# Nanobody variants against acyl carrier protein

Target, acyl carrier protein: METAPTSPEAFPQVPDREDLKQRLAARLRIDAAALSEKATLDQLGLDSLLLAETVADVETRYHVEFDMAVFAESLVPTLPLGAFLDLLGEGTSRGSSHARA

Starting nanobody, numbered sequentially along the chain: EVQLVESGGGLVQPGGSLTLSCAASGFTVSGKSMAWYRQAPGKKRELVAYIMGDDYTHYMDSVKGRFTISRDNAKNSVYLQMNSLRAEDTAVYYCAKLNGFRYRGSRDPYVYWGQGTLVTVSS

Structure prediction before any mutation:
């Protein structure tokens, strides 16, 4: 097998939704396949520490920064997991993620 | 260039209704996290409602049941339907595109803001 990354510029990776779910499932100690996006944060037992740890891990992994004021306003116990994942992975649209240096 | 242009603000009596519009350009609203904020005189700007890319919506407690955020992908627009208006709803209302994050070293903003539209609720 041979690696063949031929692009002269690589796009920065957008936080990947499946990766986010795997990281969350691991912290919750459940199977990612059992993680329902319709379940709310409080139904999943996602407290503020677990959420903060997940955000920090994403920032480190993907080289991103979250606006904690906007983030804090959006996080309510009744927020569905799918909406939380959207917030983590939907910031700046990388549909314009053309390699603009 | 990302631009957000609000319209539909005005003077309305308590109990009345008003629809705010936000026309977006430079990006498509489909699948994006969008919000309405408001700022009353002498107060901090506060979140009123948001709509996430999967159309999940959230409202601040004081407007829940009275306000509805929605998007129209064909018109590349976001709306705030405001019913049962009260004096405390008087504010400049801002449309926002919530990026949520930026790449390190980028100078992109976390949030793109419109210019605002004034809503005055007065008897």
């Amino acid at each position: 097998m041979e690696t063949a990354p031929t692009s002269p510029e690589a796009f920065p990776q957008v936080p990947d939704r499946e990766d986010l779910k795997q990281r969350l499932a691991a912290r919750l100690r459940i199977d990612a396949a059992a993680l329902s996006e319709k379940a709310t944060l409080d139904q999943l037992g996602l407290d503020s520490l677990l959420l903060a740890e997940t955000v920090a891990d994403v920032e480190t992994r993907y080289h991103v920064e979250f606006d904690m004021a906007v983030f804090a306003e959006s996080l309510v116990p009744t927020l569905p997991l799918g909406a939380f994942l959207d917030l983590l992975g939907e910031g700046t649209s990388r549909g314009s993620s053309h390699a603009r240096a | 260039e990302v631009q957000l242009v609000e319209s539909g603000g005005g003077l309305v009596q308590p109990g009345g209704s008003l629809t705010l519009s936000c026309a977006a350009s430079g990006f498509t609203v489909s699948g994006k996290s969008m919000a309405w904020y408001r700022q009353a005189p002498g107060k901090k700007r506060e979140l009123v409602a948001y709509i996430m890319g999967d159309d999940y919506t959230h409202y601040m407690d004081s407007v829940k049941g009275r306000f509805t955020i929605s998007r129209d992908n064909a018109k590349n627009s976001v709306y705030l339907q405001m019913n049962s208006l009260r004096a405390e709803d008087t504010a400049v209302y801002y449309c926002a595109k919530l990026n949520g994050f930026r790449y390190r070293g980028s100078r992109d903003p976390y949030v793109y803001w419109g210019q605002g539209t004034l809503v005055t609720v007065s008897s």

All structures and effects on binding came from computed models of the complex, not from measurements.

## 1. N99S/F101L

N99S/F101L, in CDR3, made the nanobody less likely to bind, by the model. F101 had rested against target P15, V64, F66 and G89, while N99 only grazed target E90. The variant could not be placed reliably. Losing the ring from a largely hydrophobic patch was a plausible cause, but the edits were not separated.

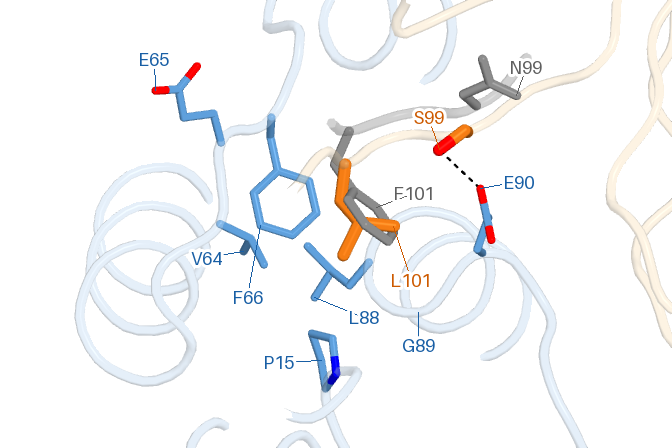
F101L and N99S near target P15, V64, F66 and E90, with old side chains in gray, new ones in orange and target residues in blue. These views use one predicted model apiece and draw its polar contacts as dashes; the text goes by what most predictions agree on, which may be fewer bonds.

## 2. F101T

With F101T alone, the predicted likelihood of binding fell. No dependable pose emerged. Threonine is small and polar, and probably could not cover target P15, V64 and F66 as the phenyl ring had.

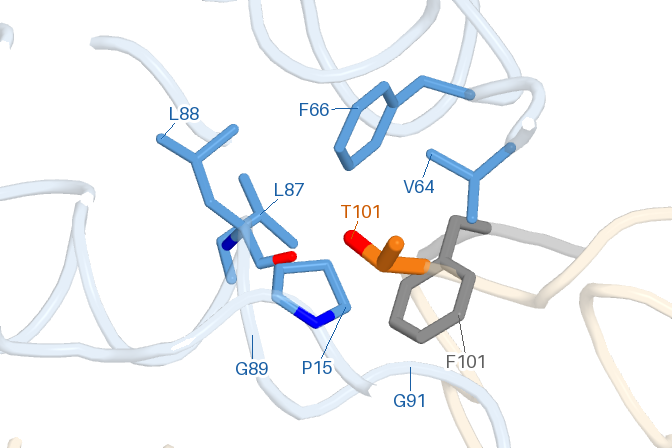
F101T, laid onto the earlier design's pose, beside target P15, V64 and F66.

## 3. Y56N/L98N

The model rated Y56N/L98N less likely to bind. In CDR2, Y56 had lain against target L79, P80 and A83, and in CDR3, L98 had brushed target V70 and E90. The variant's placement was uncertain. Both edits replaced nonpolar surface with a short amide, so either could have been responsible.

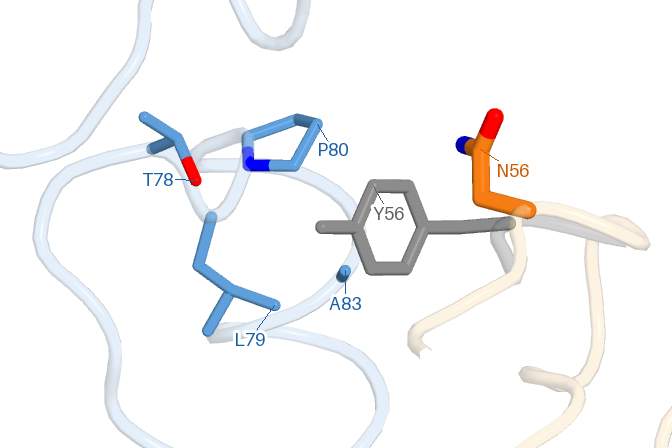
Y56N, laid onto the earlier design's pose, beside target L79, P80 and A83.

## 4. Y110R

Y110R, in CDR3, lowered the modelled chance of binding. The tyrosine had hydrogen-bonded to target E65 and lain along E65, F66 and D67. Arginine might seem suited to those acidic neighbours, yet it gave no convincing pose, suggesting that the tyrosine's fit mattered more than opposite charge.

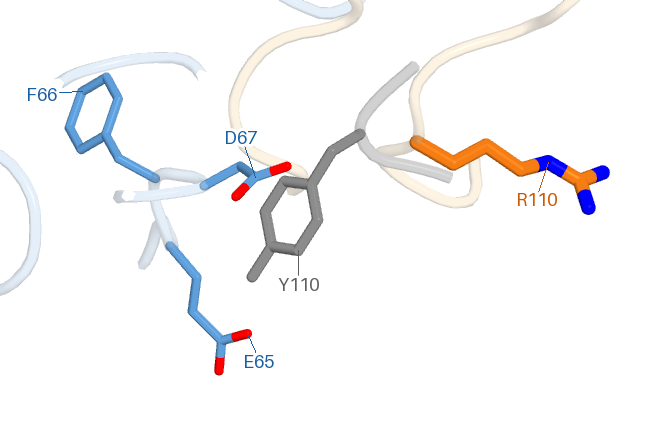
Y110R, laid onto the earlier design's pose, beside target E65, F66 and D67.

## 5. G100F

G100F, in CDR3, made binding far more likely in the model and gave the new working design. Glycine had hardly reached the target. Phenylalanine packed against target F66, V70, F71, L87 and E90, and formed main-chain hydrogen bonds with D67 and E90. The ring apparently filled a vacant hydrophobic pocket, and replacing flexible glycine may also have steadied the loop.

Nearby, binder F101 gained a main-chain bond with target T92, and binder R102 settled against the same residue. Binder R104 added a hydrogen bond to target H63, while binder Y110 lost its bond to target E65.

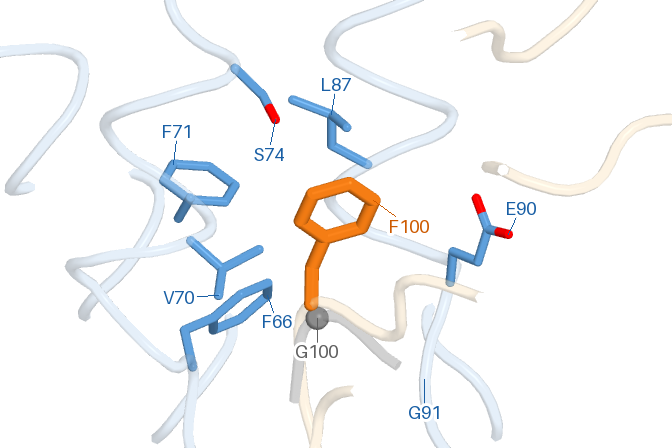
G100F among target F66, V70, F71, L87 and E90.

## 6. F101Y/Y112H

The CDR3 pair F101Y/Y112H was predicted to be far less likely to bind than the working design. F101 had been surrounded by target P15, V64, F66 and L88 through G91, whereas binder Y112 had no lasting contact. The model found no trustworthy arrangement for the variant. An added hydroxyl may fit poorly in that nonpolar site, though Y112H could have contributed.

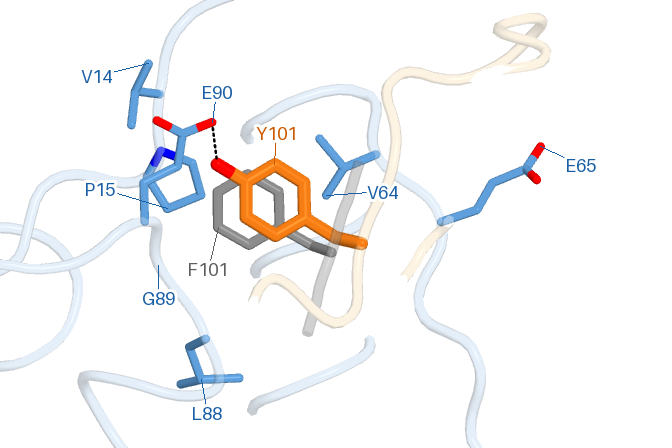
F101Y beside target V14, P15, V64 and L88.

## 7. M52T/D54S

M52T/D54S, in CDR2, raised the predicted likelihood of binding, and both edits joined the working design. M52 had leaned on target A83 and L87, and D54 had sat at the edge of target D86. Now T52 and S54 each hydrogen-bonded to D86, with T52 also packing against it. Small hydroxyl side chains suit a carboxylate, and removing the binder's aspartate probably eased charge repulsion. Neither edit could be credited alone.

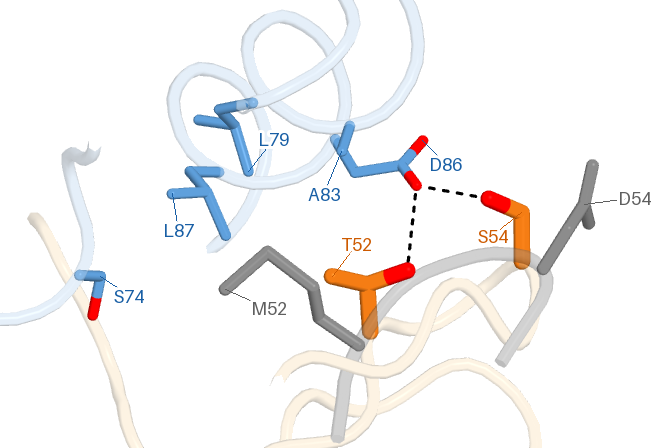
M52T and D54S near target A83, D86 and L87.

## 8. S54N/Y110W

Binding became far less likely, by the model, with S54N/Y110W. In CDR2, N54 still hydrogen-bonded to target D86. In CDR3, W110 still covered target E65, F66 and D67, but lacked the bond to the E65 backbone that Y110 made in the working design. Binder F101 lost a main-chain bond with target E90, while binder G53 gained a bond to that residue. The bulkier indole may have disturbed the loop, but these modest changes did not fully explain so large a drop.

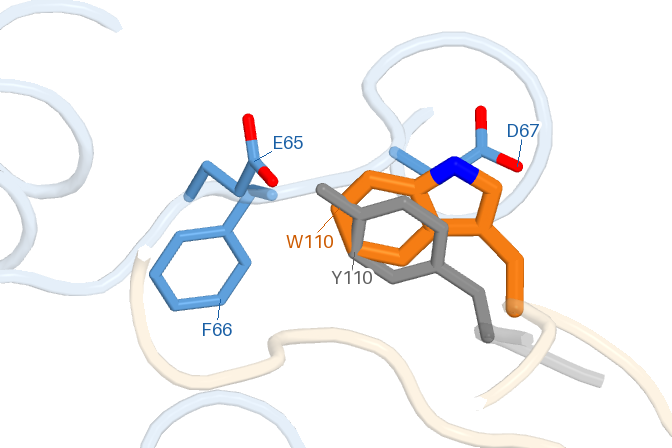
Y110W beside target E65, F66 and D67.

## 9. H58M/R104V

H58M/R104V came out more likely to bind in the prediction and was carried into the working design. In CDR2, H58 had touched target V76, whereas M58 had no consistent partner. In CDR3, V104 kept the main-chain bond with target H63 and the packing on H63 and V64, but gave up the arginine's contacts with target E59 and E65. Binder Y103 also left target Q13.

The contacts did not explain the gain. Valine favors an extended backbone and might have supported pairing beside the target's strand, but it was never tested alone.

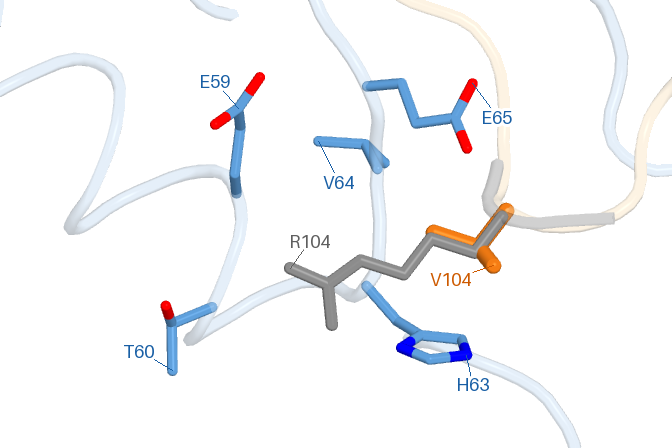
R104V near target E59, H63, V64 and E65.

## 10. D108R/Y110H

D108R/Y110H, both in CDR3, sharply reduced the computed chance of binding. D108 had touched target T92 and hydrogen-bonded to target S96, while R108 held no stable contact. H110 lay against target F66, D67 and F71, without the tyrosine's bond to the E65 backbone.

The nanobody shifted, gaining CDR2 contacts with target L79 and A83. Binder N99 left target G91 and T92, and binder F100 lost its main-chain bond with target D67. Together, the edits seemed to unseat CDR3.

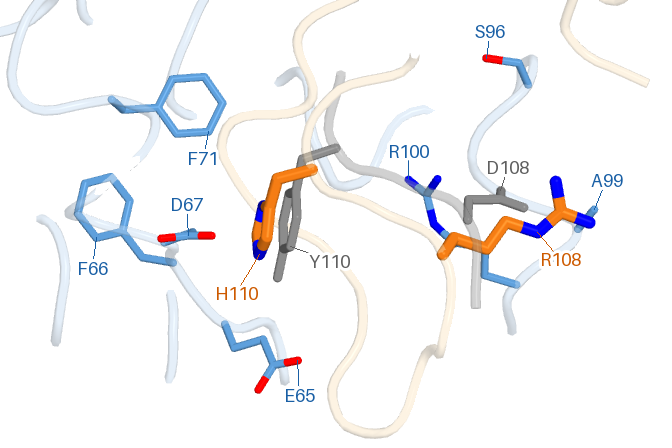
Y110H and D108R near target E65, F66, D67, F71 and S96.

## 11. K97N/D108Y

The design carrying K97N/D108Y in CDR3 was less likely to bind, by the model. K97 had only skimmed target E90, and N97 made no persistent contact. Y108 packed on target T92 and G95 but lacked the aspartate's bond to S96. Target E90 lost its main-chain bond with binder F101 and gained a bond from binder G53, and binder Y103 came away from target R94. The missing S96 bond may have mattered, though K97N remained a possible cause.

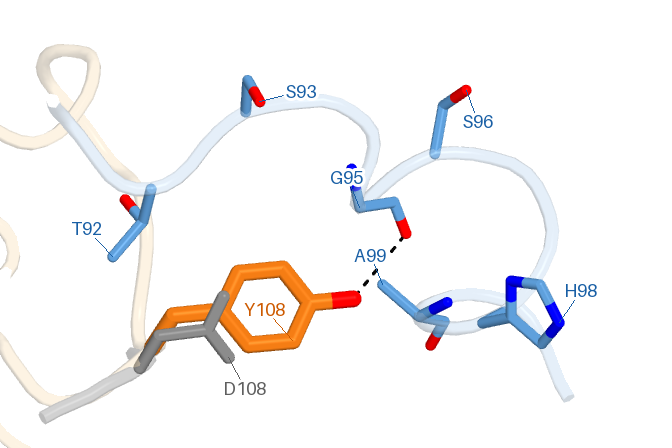
D108Y beside target T92, G95 and S96.

## 12. G31N/T52Y

For G31N/T52Y, the model judged binding far less likely. Position 31, in CDR1, grazed target E90 both before and after. In CDR2, Y52 reached target L79 and L87 instead of bonding to D86. Binder S54 lost its D86 bond too, and framework L47 lost contact with target E73. The large ring probably kept CDR2 from approaching the carboxylate.

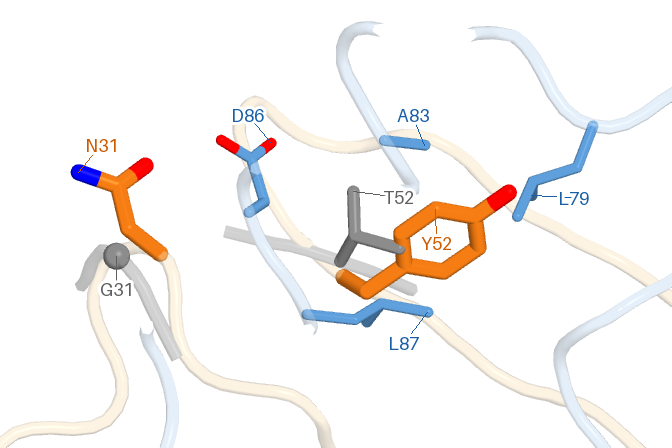
T52Y and G31N with target L79, A83, D86 and L87.

## 13. N99L/Y103L

N99L/Y103L, in CDR3, caused a large fall in the predicted likelihood of binding. L99 kept the asparagine's contact with target G91 but not T92. L103 stayed on target S93 and R94 and gained a main-chain bond with T92, but no longer reached P12 and V64. Binder F101 also lost its main-chain bond with target E90. Leucine may have been too short to bridge the segments that Y103 spanned, although its effect was not isolated.

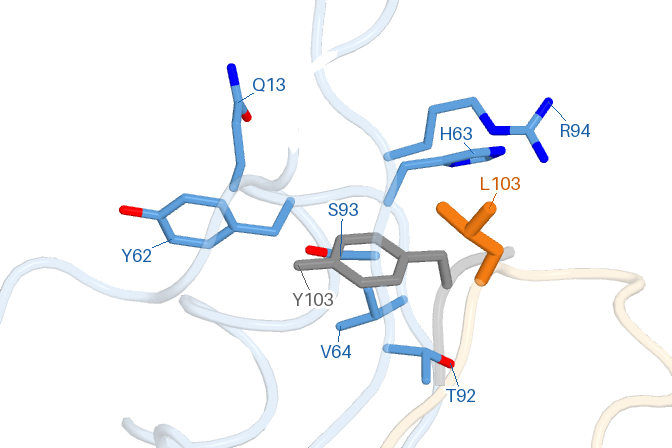
Y103L near target V64, T92, S93 and R94.

## 14. V111I

V111I, in CDR3, left the modelled chance of binding essentially unchanged, and the working design kept valine. Both side chains rested on target V70, so the extra carbon appeared to be tolerated without adding anything.

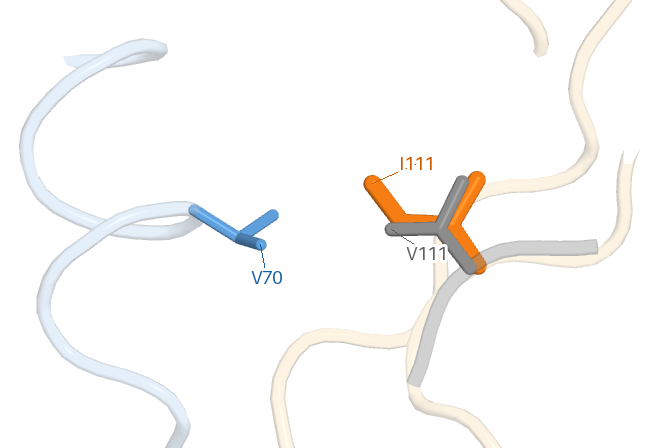
V111I beside target V70.

## 15. F101I/S106F

With F101I/S106F in CDR3, the nanobody was computed to be far less likely to bind. I101 still met target P15, V64 and F66, but lost the packing on L88 and G89 and the main-chain bonds with E90 and T92. S106 had lightly touched target T92 and S96, and F106 found no steady partner.

Binder F100 also lost its packing on target F66 and its bond with E90, and binder Y110 lost its bond to target E65. Branched isoleucine may have distorted the loop's centre, though a role for S106F could not be excluded.

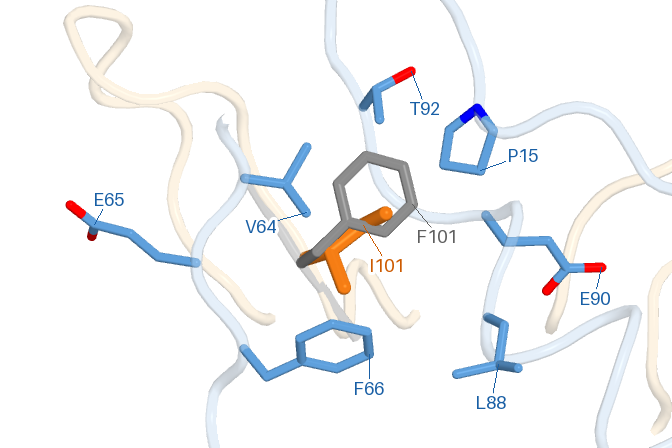
F101I among target P15, V64, F66, L88 and E90.

## 16. Y103H/G105D

The CDR3 edits Y103H/G105D made binding less likely in the model. H103 touched target H63 and R94, giving up the tyrosine's contacts with P12, V64 and S93. Where G105 had scarcely met the target, D105 formed a salt bridge with target R94. Binder F101 gained contact with target V14, and binder R102 left target T92. The salt bridge apparently did not offset the smaller ring, the loss of glycine's flexibility, or both.

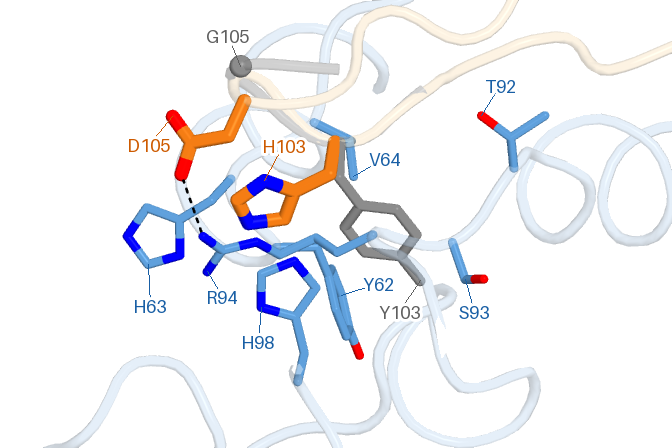
Y103H and G105D near target H63, V64, S93 and R94.

## The final design and what the target favors

The best design carried M52T/D54S/H58M/G100F/R104V. By the model, it was far more likely to bind than the start, and its interface was predicted with confidence.

Final sequence: EVQLVESGGGLVQPGGSLTLSCAASGFTVSGKSMAWYRQAPGKKRELVAYITGSDYTMYMDSVKGRFTISRDNAKNSVYLQMNSLRAEDTAVYYCAKLNFFRYVGSRDPYVYWGQGTLVTVSS

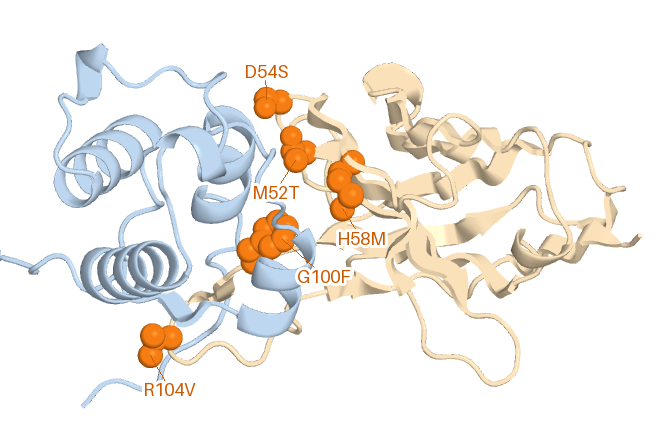
The whole final complex, with the target in pale blue, the binder in pale orange and side chains that differ from the start as orange spheres.

The predictions favored a CDR3 built around phenylalanines at 100 and 101. F100 occupied the pocket of target F66, V70, F71 and L87, and F101 covered target P15, V64 and L88. Main-chain bonds from binder positions 100, 101, 102 and 104 tied the loop to the target. Around this core, the best design kept tyrosines at 103 and 110, an R102 salt bridge to target E65, and a D108 hydrogen bond to target S96. Valine or isoleucine served at 111.

In CDR2, the predictions favored small hydroxyl side chains at 52 and 54 facing target D86, with Y56 retained against target L79, P80 and A83. Binder S33, Y37 and Y50 hydrogen-bonded to target E90, E73 and S74, respectively, but were never varied. Binder M58 and V104 were favored as a pair.

The predictions argued against replacing binder F101 or Y110, since every design that did so fared worse. On the weaker evidence of paired edits, they also argued against a bulky ring at 52, an acid at 54, smaller residues at 56 or 103, and large ones at 108.